The target is a bacterial MTH1187 family thiamine-binding protein.

Target sequence: MKVTGMVSITPIGVGMSLSDYIATCVRVLQESGLQCQLHAHGTNVEGDWENLCFALYRCFESLQQQNVRRISLWLKVEMRSDREPSLEAAVRSVEAKLRSEDSL

Starting minibinder: SEEEEAEAAFEAAEAAFEEAVEAFEEKYGPEEPEIEIEEFESPGGTERFLSPNLGPVSMLAMVDEDMPNVFTLHILYDADAAEEEEQ

A model of the two together, with the target as the first chain:
Amino acid sequence: MKVTGMVSITPIGVGMSLSDYIATCVRVLQESGLQCQLHAHGTNVEGDWENLCFALYRCFESLQQQNVRRISLWLKVEMRSDREPSLEAAVRSVEAKLRSEDSL
Amino acid sequence: SEEEEAEAAFEAAEAAFEEAVEAFEEKYGPEEPEIEIEEFESPGGTERFLSPNLGPVSMLAMVDEDMPNVFTLHILYDADAAEEEEQ
Repeated sequence: MKVTGMVSITPIGVGMSLSDYIATCVRVLQESGLQCQLHAHGTNVEGDWENLCFALYRCFESLQQQNVRRISLWLKVEMRSDREPSLEAAVRSVEAKLRSEDSL
Repeated sequence: SEEEEAEAAFEAAEAAFEEAVEAFEEKYGPEEPEIEIEEFESPGGTERFLSPNLGPVSMLAMVDEDMPNVFTLHILYDADAAEEEEQ
């Protein structure tokens, strides 16, 4: 089943520099057959739900191997039975409405 | 009907949560983790999935009945929680 979502992964108790840990997780997501869009607060994903689940597990495993002792992960997922979800289509729909308001 | 659509969305979310649990249970959980369905009522709707036996991993899923296409998942790893259980 294809989903879209946003993943926010927070390694806890690792000091002040998180970017190396976040980069590890983003690479795992990218290598898992998912379309990814990195943002300041997380990573948007689009792809197969089972692939996403195993990618999240591999993120935890990779961080644990880097001696991260606490990890918090939040995921918001959209699943639709009526049509395939798409990150690009969702963004385009909002952008189109914003352009209409600018023209006023 | 709206009731049938809400039940179908809940069943899809439950199946999705079970797949997420499967991805984690080989490493972190007991052989047969029990998934509890706990209903928590709020203005935004409510259901929780809880797997009590994933060792250092806690998982919580939420489905808002007013947003049946959206599923929220929180996964927490805490190595110290597993060590406390061994005491």

All structures and binding changes here are computed predictions, not measurements.

## Positions 24 and 75

Does changing the binder's phenylalanine 24 to isoleucine and isoleucine 75 to leucine give the target a stronger partner? No, a weaker one is predicted. On the first helix, Phe24 lies against the target's Leu56, Tyr57 and Phe60, while the shorter Ile24 makes no lasting contact. On the binder's fourth strand, Leu75 keeps Ile75's contacts with target Phe60 and Leu73, so suspicion falls on position 24.

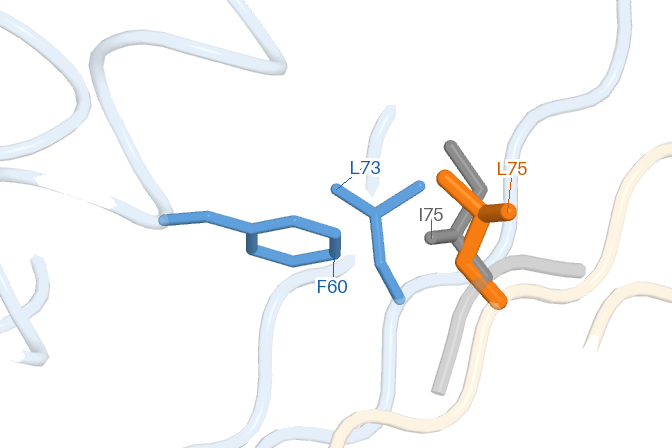
Isoleucine 75 to leucine, with the old side chain gray, the new one orange, and target Phe60 and Leu73 blue. In every panel, a dashed line is a polar contact in that particular model; only those that persist from model to model count as bonds in the text.

## Positions 23 and 24

Do alanine 23 to glycine and phenylalanine 24 to histidine make a better or a worse binder? A worse one, by prediction. Gly23 gains a backbone hydrogen bond to target Tyr57 but gives up Ala23's packing against target Cys53 and Phe54. The more polar His24 only grazes Tyr57. Either loss of nonpolar contact could be responsible.

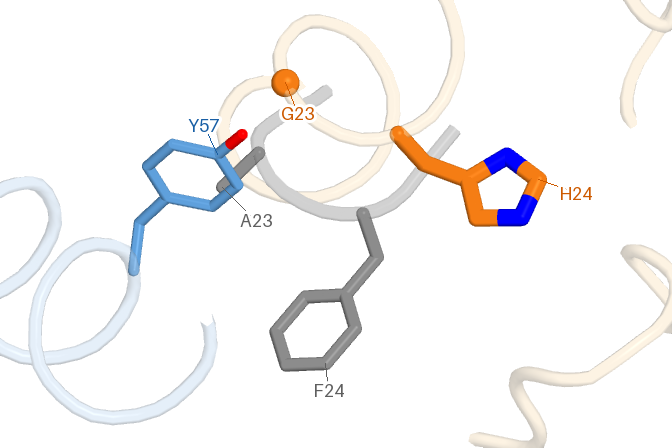
Alanine 23 to glycine and phenylalanine 24 to histidine near target Tyr57, with the old binder overlaid on the new pose.

## Position 73

Does the binder hold the target better with leucine 73 to tyrosine? No, predicted binding is worse. This strand residue keeps its packing and backbone hydrogen bonding with target Leu75, and the ring adds target Trp49 and Val77. But the binder's Glu19 loses Trp49 and its Ala23 loses Cys53, suggesting that the ring crowds the helix.

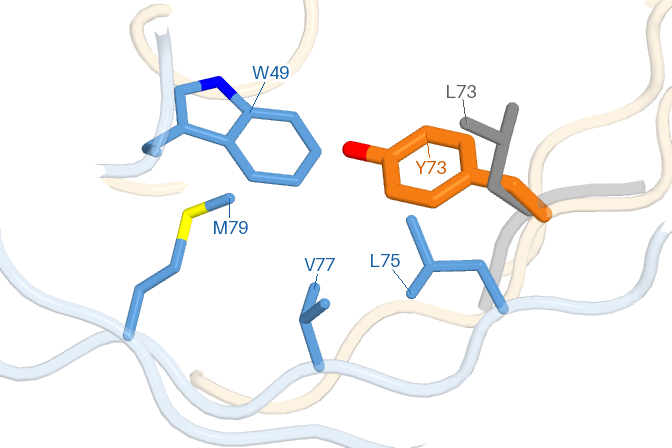
Leucine 73 to tyrosine, with target Trp49, Leu75, Val77 and Met79.

## Positions 75 and 77

Does a mutant with isoleucine 75 to methionine and tyrosine 77 to glutamate bind more tightly? No, it is predicted to be far weaker. Both original strand residues touch target Phe60, and Tyr77 also meets Gln64, Arg69 and Ile71. A negative charge may suit this partly oily patch poorly, but the mutant has no reliable pose, so its contacts cannot tell us.

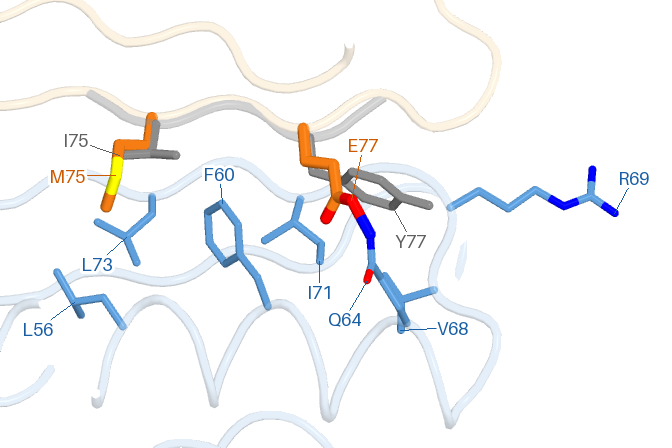
Isoleucine 75 to methionine and tyrosine 77 to glutamate, with target residues including Phe60, Gln64, Ile71 and Leu73.

## Position 12

Does alanine 12 to leucine give the target a stronger partner? Yes, a stronger one is predicted. Ala12, on the first helix, has no stable contact, whereas leucine reaches the target's Met1, Met79 and Arg80. This added packing apparently outweighs small losses, including the hydrogen bond from binder Glu19 to target Trp49. The mutant becomes the best design so far, and we carry Leu12 forward.

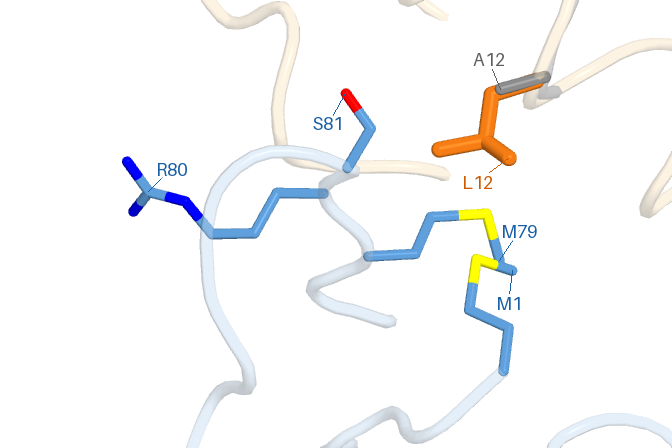
Alanine 12 to leucine, with target Met1, Met79, Arg80 and Ser81.

## Position 19

Is the binder better or worse with glutamate 19 to glutamine? Neither; its predicted binding stays comparable. Glu19, on the helix, rests on target Trp49 and sits near the like-charged Glu50. Neutral glutamine removes that pairing and hydrogen-bonds to Trp49, yet this seems to count for little. We keep Glu19.

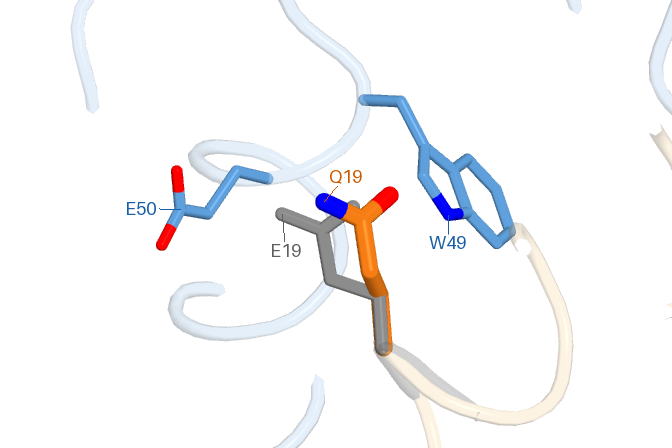
Glutamate 19 to glutamine, with target Trp49 and Glu50.

## Position 73 again

Does leucine 73 to tryptophan improve binding? No, the prediction is worse than for the best design so far. Trp73 holds on to target Leu75 and reaches target Trp49, but the binder's Phe71 loses Trp49. As with tyrosine, a large ring here seems to gain contact at a neighbor's expense.

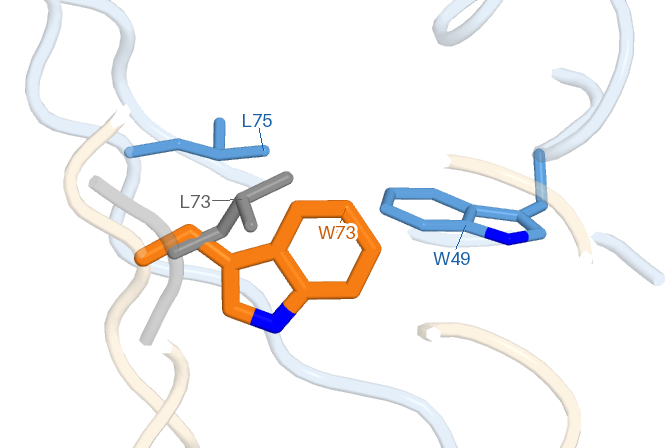
Leucine 73 to tryptophan, with target Trp49 and Leu75.

## Position 71

Does the phenylalanine 71 to tyrosine mutant bind more tightly? No, computed binding is essentially unchanged. This strand residue keeps its backbone bonding to target Val77 and its contact with Met79, while trading packing on Trp49 for packing on Val77. The exchange looks even, and Phe71 stays.

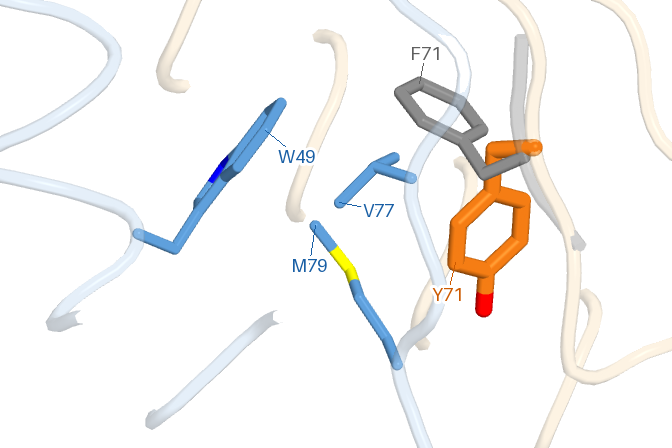
Phenylalanine 71 to tyrosine, with target Trp49, Val77 and Met79.

## Positions 16 and 24

Would alanine 16 to leucine with phenylalanine 24 to lysine give the target a stronger partner? No, a much weaker one is expected. Ala16 nestles against target Trp49 and Met79, with a backbone hydrogen bond to Trp49; Leu16 meets Cys53 instead. Charged Lys24 merely brushes target Tyr57 and Gln64. The helix appears displaced, and either mutation could be the cause.

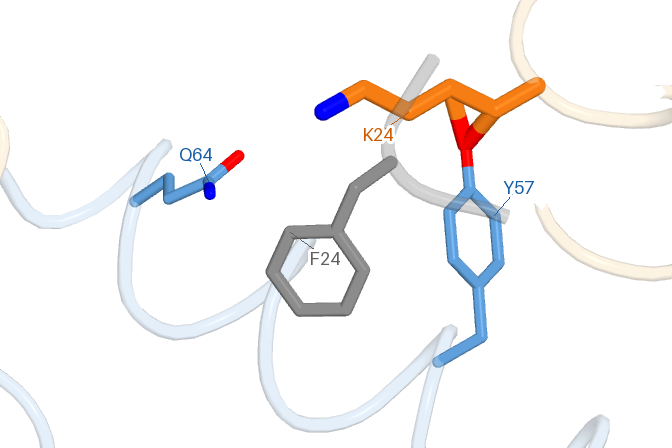
Phenylalanine 24 to lysine near target Tyr57 and Gln64, with the old binder overlaid on the new pose.

## Positions 24 and 77

Do phenylalanine 24 to tryptophan and tyrosine 77 to arginine make a better or a worse binder? A far worse one, in the prediction. Trp24 retains the target's Leu56, Tyr57 and Phe60. Arg77 keeps target Phe60 and hydrogen-bonds to Gln64, but loses tyrosine's packing on Arg69, Arg70 and Ile71. Losing that ring plausibly hurts, although tryptophan's bulk may contribute.

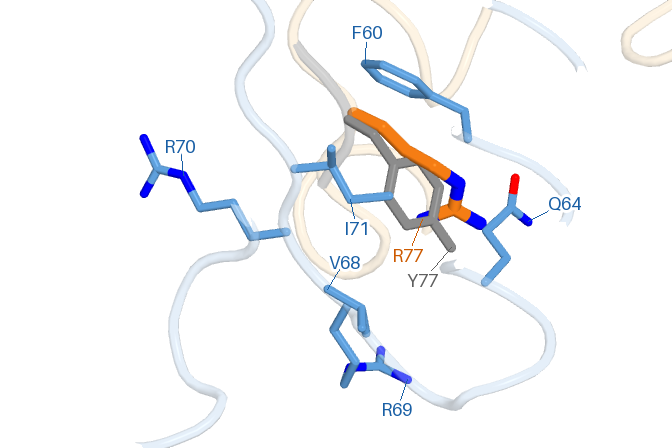
Tyrosine 77 to arginine, with target Phe60, Gln64, Val68, Arg69, Arg70 and Ile71.

## Position 16

Does the binder do better with alanine 16 to threonine? No, modelled binding is worse. Thr16 keeps alanine's contacts with target Trp49 and Met79, but the binder's Leu12 loses target Arg80. Perhaps this close-fitting spot has little room, and threonine is also less comfortable in a helix.

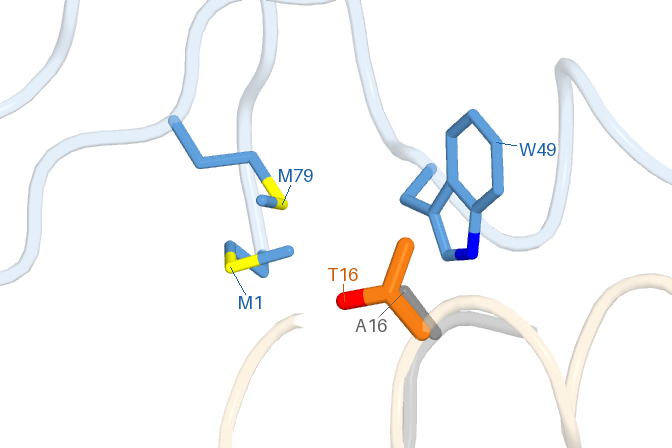
Alanine 16 to threonine, with target Met1, Trp49 and Met79.

## Positions 12 and 19

Is binding tighter with leucine 12 to isoleucine and glutamate 19 to arginine? No, it is predicted to stay about the same. Ile12 keeps target Met1 but loses Met79 and Arg80. Arg19 still lies on target Trp49 and ends the like-charge pairing with Glu50. The effects may cancel, or both may be small; neither mutation is kept.

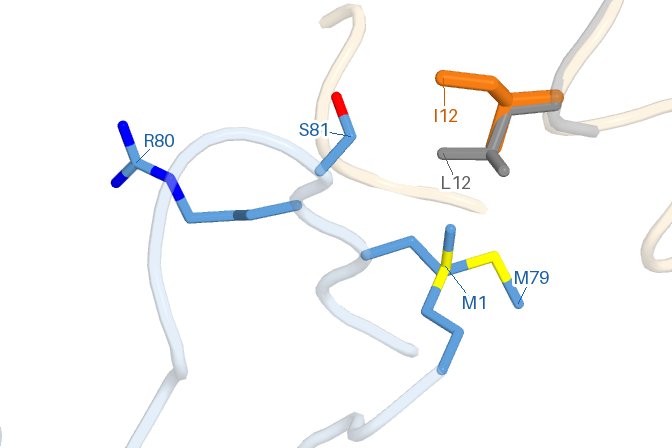
Leucine 12 to isoleucine, with target Met1, Met79, Arg80 and Ser81.

## Positions 42 and 71

Do serine 42 to glycine and phenylalanine 71 to methionine give the target a stronger partner? Yes, the prediction is for a stronger one. Position 42, on the binder's first strand, has no steady target contact in either form. Met71 keeps target Trp49 and the backbone bonding to Val77, and packs against Val77 in place of Met79. Its flexible chain may fit better, though we cannot separate the two mutations. Both go forward in the new best design so far.

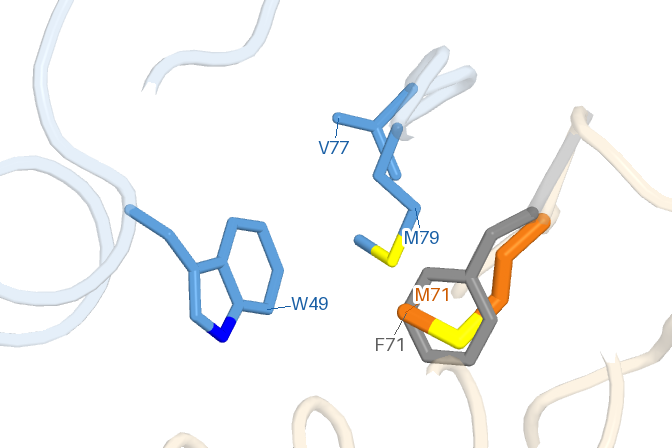
Phenylalanine 71 to methionine, with target Trp49, Val77 and Met79.

## Position 64

Does aspartate 64 to isoleucine make the binder better or worse? Far worse, according to the prediction. Neither side chain, on the binder's third strand, makes lasting contact with the target, so the contacts offer no explanation. Aspartate may support the binder's own fold.

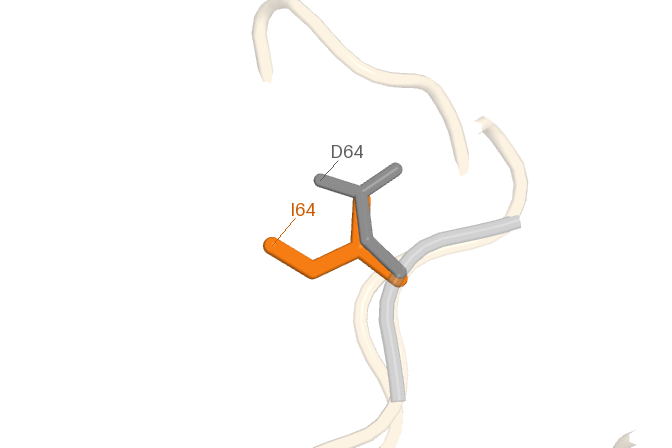
Aspartate 64 to isoleucine, with no target residue near enough to draw.

## Positions 5 and 72

Does the binder bind better with glutamate 5 to alanine and threonine 72 to isoleucine? No, it is expected to bind worse. Helix position 5 has no steady target contact either way. On the strand, Thr72 only skims target Leu75 and Lys76, whereas Ile72 packs against Trp74 and Lys76. That extra contact leaves the decline unexplained.

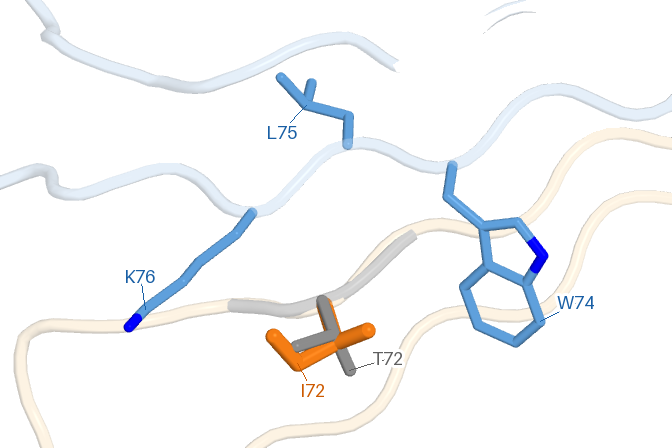
Threonine 72 to isoleucine, with target Trp74, Leu75 and Lys76.

## Positions 24 and 79

Does a mutant with phenylalanine 24 to valine and alanine 79 to glutamine bind more tightly? No, predicted binding is far weaker. Gln79, on the second helix, preserves alanine's packing and backbone bonding with target Arg69. Val24 loses the target's Leu56, Tyr57 and Phe60, and binder Ala23 loses target Cys53. The short valine is the likelier cause.

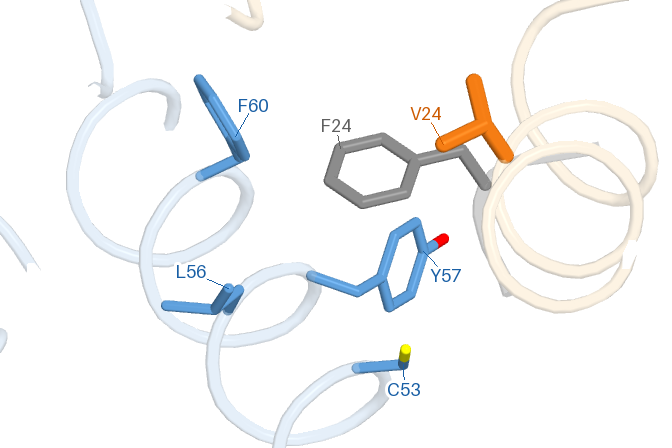
Phenylalanine 24 to valine, with target Cys53, Leu56, Tyr57 and Phe60.

## Positions 24 and 76

Do phenylalanine 24 to methionine and leucine 76 to alanine give the target a stronger partner? No, a far weaker one is computed. Met24 still reaches the target's Leu56, Tyr57 and Phe60, though without a flat ring. On the strand, Ala76 gives up leucine's packing on target Ser72 and only grazes Phe60 and Ile71. Either change could matter.

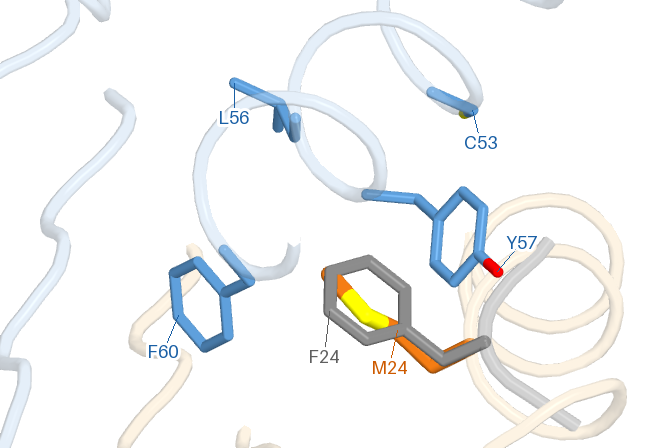
Phenylalanine 24 to methionine, with target Cys53, Leu56, Tyr57 and Phe60.

## What does this target want?

The best design overall carries alanine 12 to leucine, serine 42 to glycine and phenylalanine 71 to methionine. Its interface is confidently modelled, and it is predicted to bind far better than the starting binder.

Final sequence: SEEEEAEAAFELAEAAFEEAVEAFEEKYGPEEPEIEIEEFEGPGGTERFLSPNLGPVSMLAMVDEDMPNVMTLHILYDADAAEEEEQ

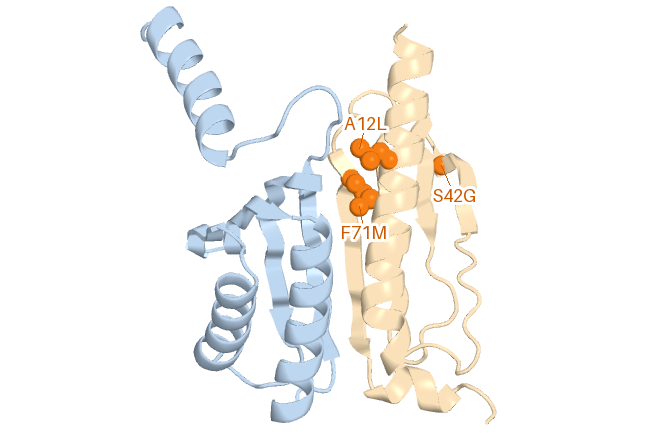
The final complex, with the target pale blue, the binder pale orange and the changed side chains as orange spheres.

The predictions favor a binder strand that pairs backbone to backbone with the target's Ile71, Leu73, Leu75 and Val77, ending in Asp78 and Asp80, which form salt bridges to target Arg70 and Arg69. Along that strand they favor methionine at 71 (tested only alongside Gly42), leucine at 73, and Ile75 and Tyr77 against target Phe60.

On the binder's helix, they favor a larger nonpolar residue at 12, small alanines at 16 and 23, and phenylalanine at 24 against target Leu56, Tyr57 and Phe60. Position 19 appears tolerant of different charges.

They argue against large rings at 73, extra bulk at 16 and isoleucine in place of Asp64. Every mutant that replaces Phe24, puts a charge at 77 or trims Leu76 is also predicted to bind more weakly, though each carries a second mutation that may share the blame.